# Replacements in a minibinder against Darcynin

The binder covers a patch of Darcynin, a protein from Pseudomonadota, made of a helix, a strand and the loop that connects them. The helix presents threonines, leucines, a glycine, a lysine and a serine. The strand offers backbone hydrogen-bonding groups along with a positively charged arginine.

Target sequence: MSVTHTRLHFFILLRALPAWLQLSREQRNTIATTALGKALSLSTAQQPLSLRHFDAEAFSGVCSDIVLCEAGDMLQWHCVMEILRDSPLFSAPYFELVHIIPALEEGFRQFEALQTA

Starting minibinder, 84 residues: SAEFLLIKEEDEDGNSYWSGAYDLEEGKLHGGSEEAILAFIRWLRSKGMDEEAEAAFDALLEEAAPNYESEEEAEAALEELLNQ

Computed backbone of the complex, before any changes:
């Protein structure tokens, strides 16, 4: 937990397209891990990057998948999106980008910390 | 024909997330905490992927070596952690 460090969170809401649904599980796994792996190649000890994936198809009429990206700053986030945009996930395309929702984890708590410093 | 393996770790609340990746073509590690990379190396060994495990260990050693008196000392320390 980076309570003492401000980390940016981006909720990437995605909708799987018919072309994605026609792929085999092995093809989907290969395409996804390659795209996510290239993005994760931006991660360093000084500026860690992390990704989480959530299945949303059963719960949302808005999106089928959510990828939560935790990035150190806006530039690292921009590079993540450049990599993803160029990947087959968006270039084939296999997914439609529905929304990007930026957020700060426990932002009010961080605000309070600045008040007492 | 995967090009990457993703490195998983766990946060304080027990949630799993990907913090790094191993590039299979280049044999390079990207990101991941020391503990996550050690767990990843153990996993590779358990799958019989010994060449990949050795490459991942060498990459970890290169990053960790500055924290020790010598590379040999770093290597011994990391090997001990792997066998825990």
């Amino acid at each position: 937990m980076s309570v003492t460090h401000t980390r940016l969170h981006f909720f990437i809401l995605l909708r799987a397209l018919p072309a994605w649904l026609q792929l085999s599980r092995e093809q989907r796994n290969t395409i996804a891990t390659t795209a996510l792996g290239k993005a994760l190649s931006l991660s360093t000890a000084q500026q860690p990057l992390s990704l989480r994936h959530f299945d949303a198809e059963a719960f949302s009429g808005v999106c089928s998948d959510i990828v939560l990206c935790e990035a150190g700053d806006m530039l690292q986030w921009h590079c993540v999106m450049e990599i993803l945009r160029d990947s087959p996930l968006f270039s084939a395309p296999y997914f439609e980008l529905v929304h990007i929702i930026p957020a700060l984890e426990e932002g009010f708590r961080q605000f309070e910390a600045l008040q007492t410093a | 024909s995967a090009e990457f393996l993703l490195i998983k770790e766990e946060d304080e609340d027990g949630n799993s997330y990907w913090s790094g990746a191993y590039d299979l073509e280049e044999g390079k590690l990207h990101g991941g905490s020391e503990e996550a990379i050690l767990a990843f190396i153990r996993w590779l060994r358990s799958k019989g992927m010994d060449e990949e495990a050795e490459a991942a260990f060498d990459a970890l050693l290169e990053e960790a070596a500055p924290n020790y008196e010598s590379e040999e000392e770093a290597e011994a320390a990391l090997e001990e952690l792997l066998n825990q």

In the starting model, the binder's first strand lays Phe4 against target Gly37 and Lys38, and Leu6 against target Thr33 and Leu36. On its second strand, Asn15 meets target Arg52, Tyr17 covers target Ser50 and Arg52, and Ala21 faces target Gly37. Binder Trp18 sits among target Leu36, Leu51 and His53, pairing its backbone with that of Leu51. Binder His30 rests on target Ser41, and the backbones of binder Ser19 and Gly31 hydrogen-bond to target Ser43.

All structures and binding effects described here are computed predictions, and nothing has been measured. Each mutant is made from the template, meaning the best design so far, and is compared with it.

## 1. A2E

Replacing binder Ala2 with glutamate leaves predicted binding about the same. The alanine lies in a loop at the start of the chain and has no lasting contact with the target, while the longer glutamate just grazes target Thr30. Such a light touch probably adds too little to matter, and the starting design remains the template.

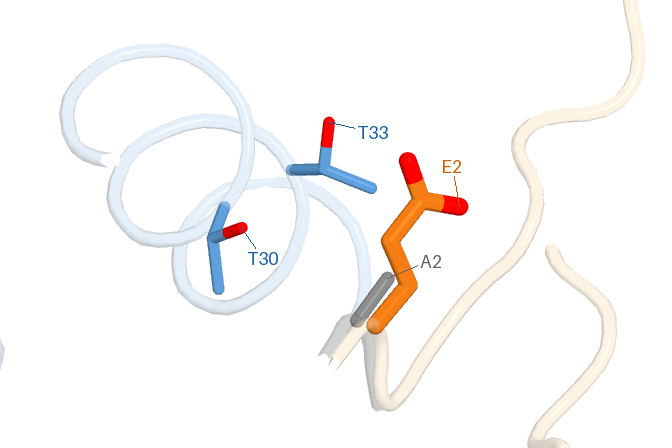
A2E beside target Thr30 and Thr33, with the old side chain in gray, the new one in orange and target residues in blue. The close-ups each come from a single predicted structure, whose polar contacts are dashed; the description keeps to bonds found in a majority of the models.

## 2. S46E

The S46E mutant, altered in the binder's first helix, ranks level with the template. Neither serine nor glutamate engages the target consistently from here. Glutamate generally suits a helix, but its added charge has no partner across the interface, and the replacement is not kept.

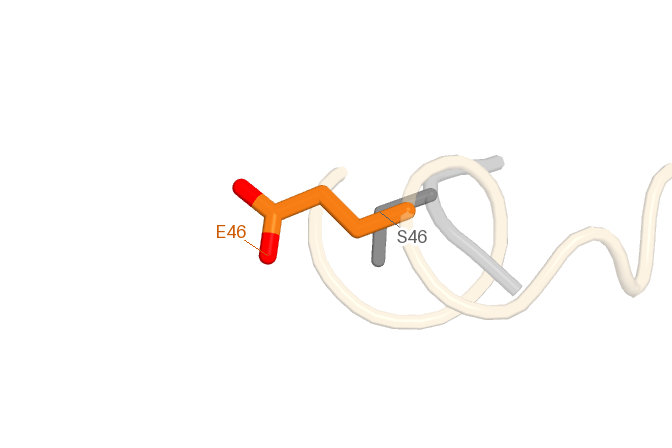
S46E in close-up, with no target residue near enough to draw.

## 3. A21L

A21L, on the binder's second strand, is predicted to destabilize the complex severely. Ala21 rests its methyl group against target Gly37, whereas the leucine mutant cannot be placed reliably on the target. Because glycine has no side chain, it lets a partner come very close to the helix. Leucine likely needs more room than this close approach allows, so Ala21 stays.

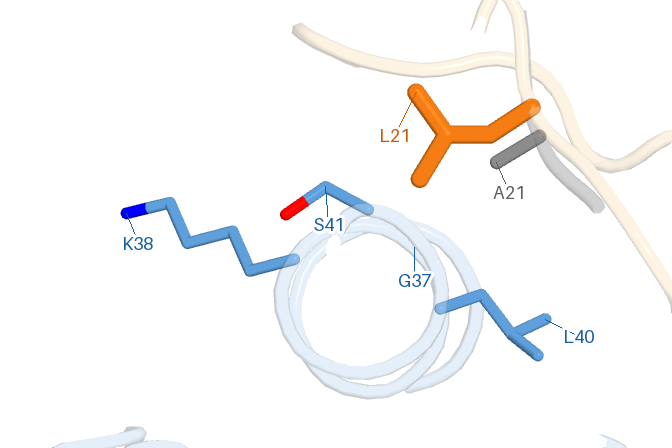
A21L with target Gly37, Lys38, Leu40 and Ser41.

## 4. S19F

With S19F, also on the second strand, the mutant scores far below the template. The backbone of binder Ser19 hydrogen-bonds to target Ser43, and with phenylalanine the model finds no dependable binding arrangement. Phenylalanine has the same backbone groups, so the likelier problem is its bulky ring, which may keep the strand from settling beside the target loop. Ser19 is retained.

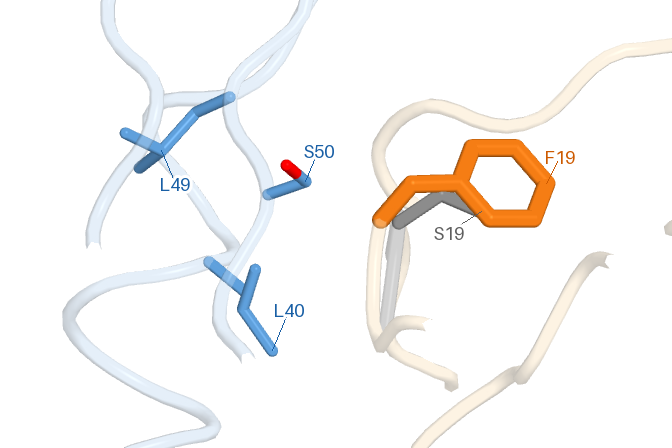
S19F with target Leu40, Leu49 and Ser50.

## 5. R45K

Predicted binding is essentially unchanged by R45K in the binder's first helix. The replacement preserves the positive charge, and neither side chain holds a contact with the target. A neutral result fits a conservative exchange outside the interface, and the template keeps Arg45.

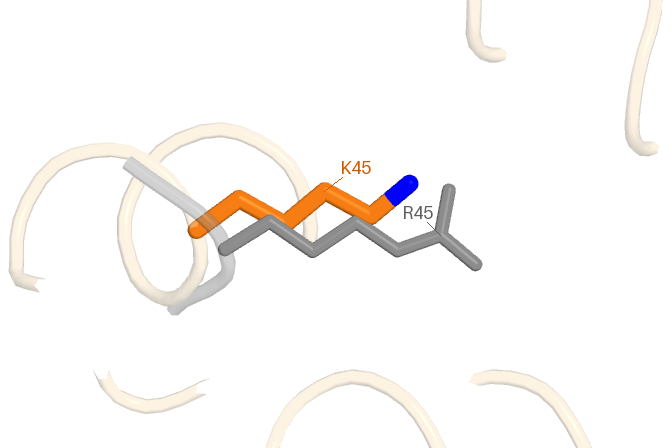
R45K, with no target residue within drawing distance.

## 6. N15E

N15E, on the binder's second strand, makes no appreciable difference to the ranking. Asn15 lies against target Arg52, while glutamate only brushes it. An acid near an arginine might be expected to form a salt bridge, but none appears in this model, so proximity alone seems insufficient. The replacement is not carried forward.

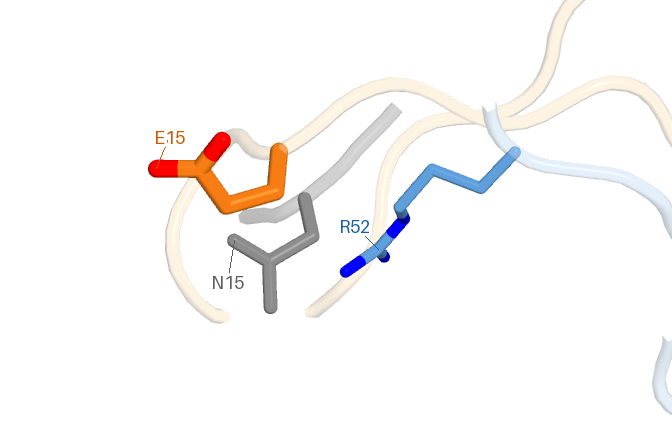
N15E next to target Arg52.

## 7. F4Y

The F4Y mutant, changed on the binder's first strand, scores about the same as the template. Tyrosine covers target Gly37 and Lys38 just as phenylalanine does. Both offer a flat six-membered ring, a good shape for lying over a glycine and along the hydrocarbon stem of a lysine. The extra hydroxyl brings no evident benefit, and Phe4 stays.

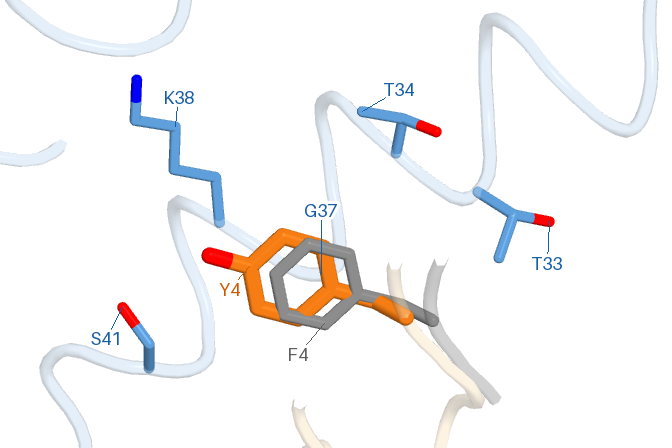
F4Y with target Thr33, Thr34, Gly37, Lys38 and Ser41.

## 8. F4L

Predicted binding is greatly reduced by F4L. Leucine still reaches target Gly37 and Lys38, so the identity of the contact partners does not explain the drop. Shape may be the reason: leucine is hydrophobic, but its branched tip cannot present the broad, flat face of binder Phe4. The mutant is set aside.

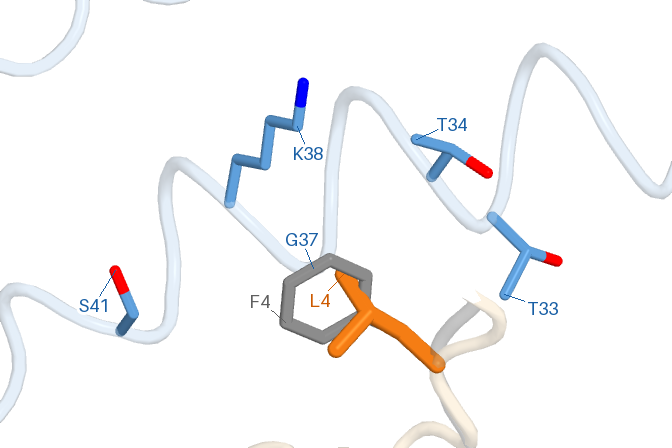
F4L against the target helix, including Gly37 and Lys38.

## 9. F4H

The F4H mutant ranks worse than the template. Histidine keeps the contacts with target Gly37 and Lys38, but elsewhere the backbone hydrogen bond between binder Gly31 and target Ser43 is lost. A smaller, more polar ring may seat the binder a little differently. The penalty is milder than for leucine, which suggests that flatness counts for something, but the template keeps phenylalanine.

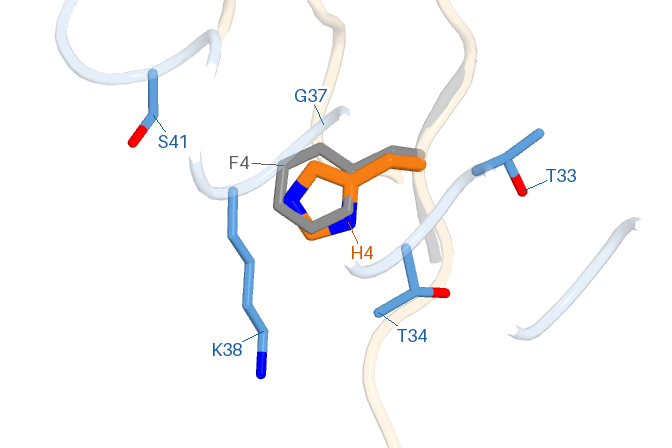
F4H near target Gly37, Lys38 and Ser41.

## 10. F4N

F4N is predicted to destabilize the complex strongly. Where binder Phe4 covers target Gly37 and Lys38, the asparagine mutant yields no trustworthy docked structure from which to read contacts. A short polar amide presumably supplies too little nonpolar surface to stand in for the ring. The template is unchanged.

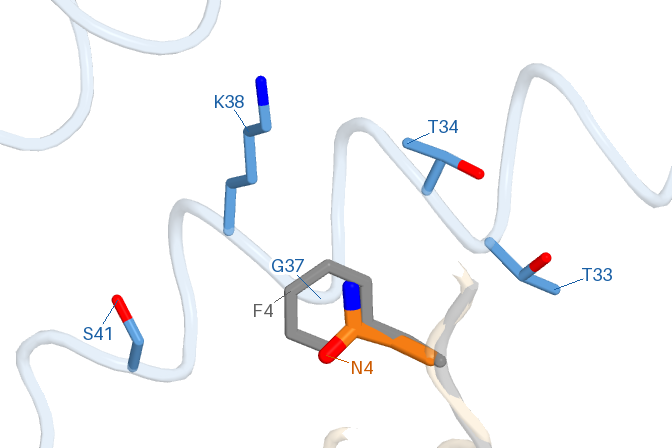
F4N with target Thr33, Thr34, Gly37, Lys38 and Ser41.

## 11. F4I

With F4I, the design scores below the template. Isoleucine leans on target Thr34 and gives up the contacts that phenylalanine makes with Gly37 and Lys38. Although isoleucine generally suits a strand, its branched side chain appears to be a poorer match for this stretch of the target helix. It is not adopted.

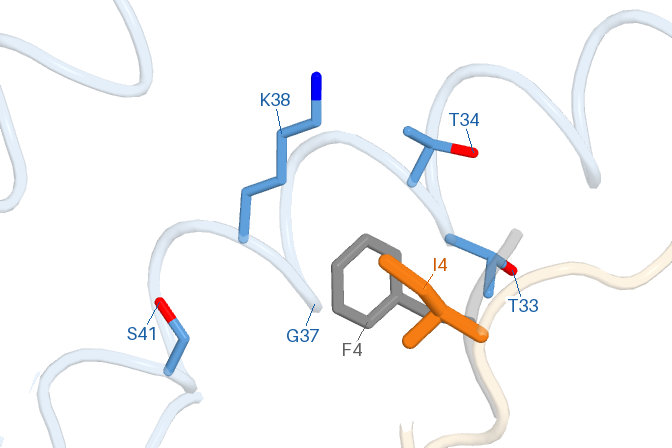
F4I alongside target Thr34, Gly37 and Lys38.

## 12. F4P

The F4P mutant ranks far worse. The ring that lay over target Gly37 and Lys38 is gone, and the binder's position on the target becomes uncertain. Proline also lacks a backbone amide hydrogen and restricts the chain's geometry, so it may distort the first strand as well as remove a contact surface. Phe4 remains in the template.

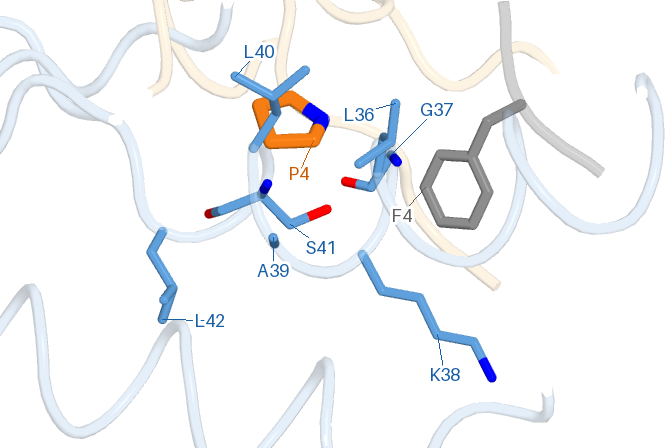
F4P laid onto the earlier design's pose, with target residues Leu36 through Leu42.

## 13. F40M

F40M, in the binder's first helix, is predicted to stabilize the complex. Neither Phe40 nor Met40 makes a persistent contact with the target, so direct contacts do not account for the gain. One possibility is that the flexible methionine fits better within the binder and helps support the strands that do the binding. This mutant becomes the template.

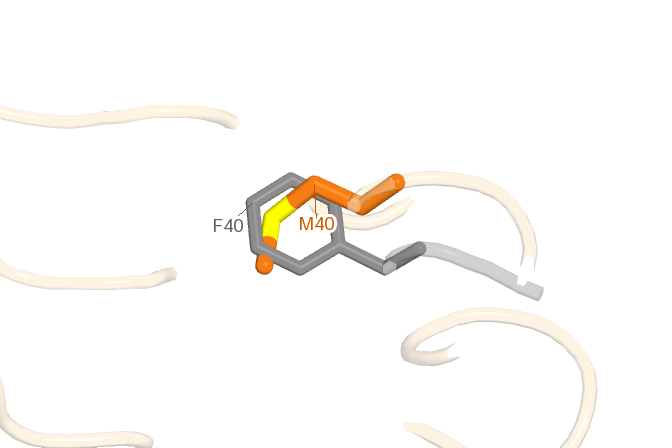
F40M in the binder, with no target residue close enough to show.

## 14. A2E

On the template carrying Met40, A2E leaves the ranking about where it was. Binder Ala2 has no regular target partner, whereas the glutamate now lies against target Lys38 and forms a salt bridge with it. A charge pair made from a terminal loop may gain little once the costs of shedding water and ordering the chain are paid. Ala2 is kept.

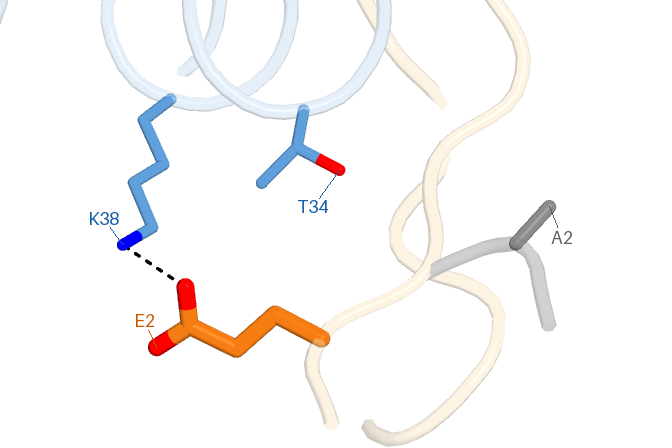
A2E with target Thr34 and Lys38, the old binder laid onto the new pose.

## 15. K8E

Predicted binding is improved by K8E, a charge reversal on the binder's first strand. Neither Lys8 nor Glu8 is in sustained contact with the target, but a salt bridge appears between binder Asp11 and target Arg52. The effect therefore seems indirect. Removing the lysine may free Asp11 to face the target, or the more negative strand may suit the arginine better. The mutant, carrying both F40M and K8E, becomes the template.

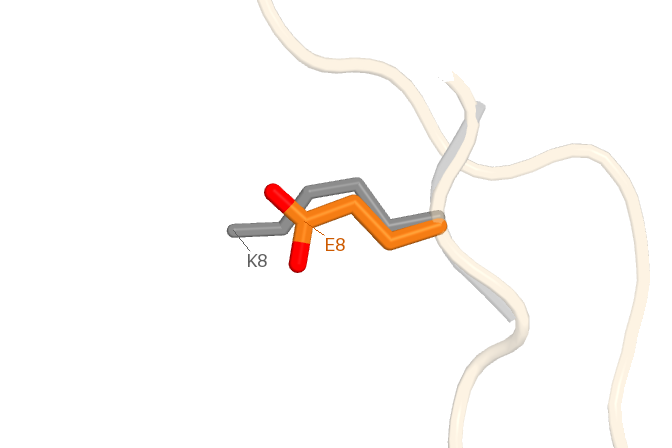
K8E, with no target residue near enough to appear.

## 16. F4I

Made on the template with Glu8 and Met40, F4I sharply reduces predicted binding. Isoleucine touches target Gly37 but loses the contact that phenylalanine has with Lys38, and binder Leu6 also comes away from target Leu36. The disturbance thus seems to spread along the first strand. Isoleucine ranks below phenylalanine in both backgrounds, here by a wider margin, and is again discarded.

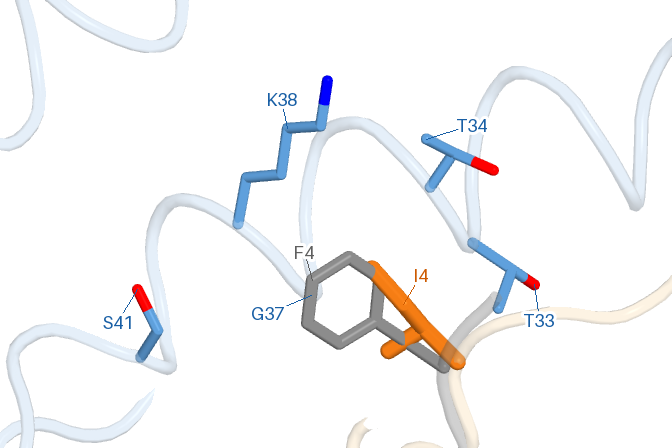
F4I with target Thr33, Thr34, Gly37, Lys38 and Ser41.

## 17. G20A

The G20A mutant, altered on the binder's second strand, scores far below the template. Gly20 makes only glancing contact with target Leu40, yet with alanine there is no convincing model of the complex. There may be no space for even a methyl group, or the strand may need glycine's backbone freedom. A faint contact evidently does not mean that a position is free to vary, and Gly20 stays.

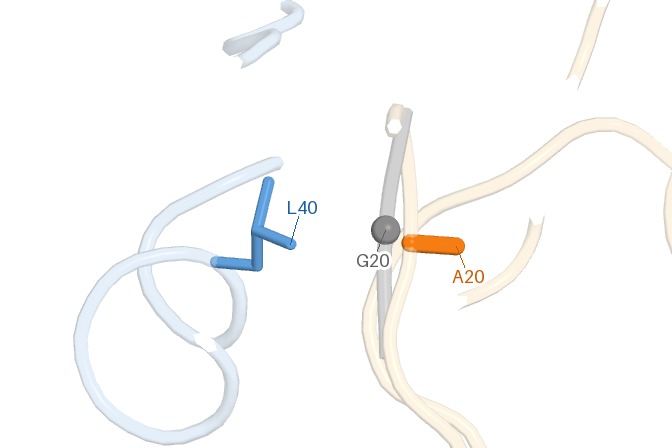
G20A beside target Leu40.

## 18. F4Y

F4Y on the current template leaves predicted binding much as it was. Tyrosine preserves the contacts of binder Phe4 with target Gly37 and Lys38, as it does in the starting background. The repeated result supports the idea that the six-membered aromatic ring is what matters here and that the hydroxyl is merely tolerated. The template keeps Phe4.

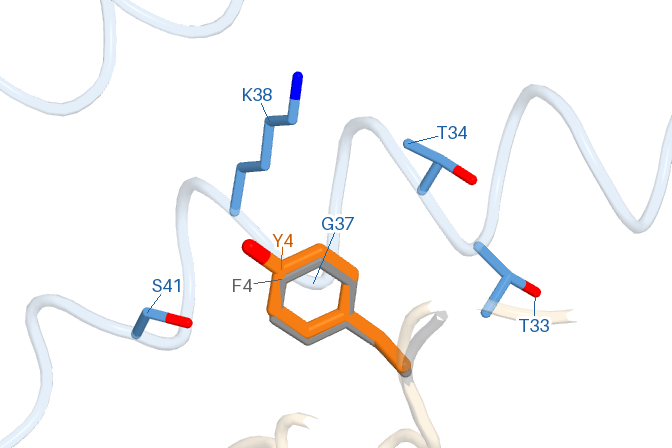
F4Y against the target helix, including Gly37 and Lys38.

## The resulting design

The best design overall is mutant 15, which combines F40M and K8E. It ranks far better than the starting design, and its interface is predicted with confidence.

Final sequence: SAEFLLIEEEDEDGNSYWSGAYDLEEGKLHGGSEEAILAMIRWLRSKGMDEEAEAAFDALLEEAAPNYESEEEAEAALEELLNQ

Most of the starting contacts persist. Besides the salt bridge from binder Asp11 to target Arg52, binder Trp18 now also reaches target Leu40, and binder His30 adds a hydrogen bond to the backbone of target Ser41. Binder Asn15 is no longer among the regular contacts.

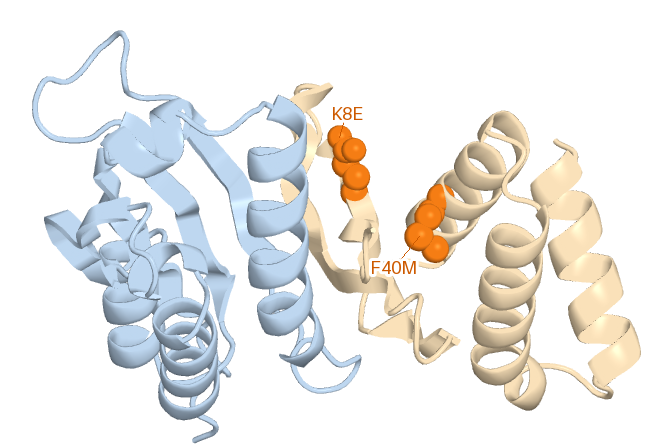
The whole final complex, with the target in pale blue, the binder in pale orange and the changed side chains, Glu8 and Met40, as orange spheres.

## What the predictions favor against Darcynin

On the target helix, the predictions favor a flat aromatic ring over Gly37 and Lys38. Phenylalanine and tyrosine serve about equally at binder position 4, while histidine, leucine, isoleucine, asparagine and proline all rank worse. Beside the ring, the second strand appears to need small residues at Ser19, Gly20 and Ala21. The one enlargement tried at each carries a large predicted penalty, so added bulk there is best avoided.

The rest of the modelled interface rests on nonpolar contacts from binder Leu6, Tyr17 and Trp18, and on hydrogen bonds to target Ser41, Ser43 and Leu51. Those three binder side chains are never replaced here, so their importance is inferred from the structure alone.

The predictions also favor methionine at binder position 40 and glutamate at position 8, the latter accompanied by the pairing of binder Asp11 with target Arg52. Simply placing glutamate near a positive target residue, at binder position 2 or 15, brings no predicted gain. Both improvements come from positions outside the direct interface, with the aromatic ring and the run of small residues left intact.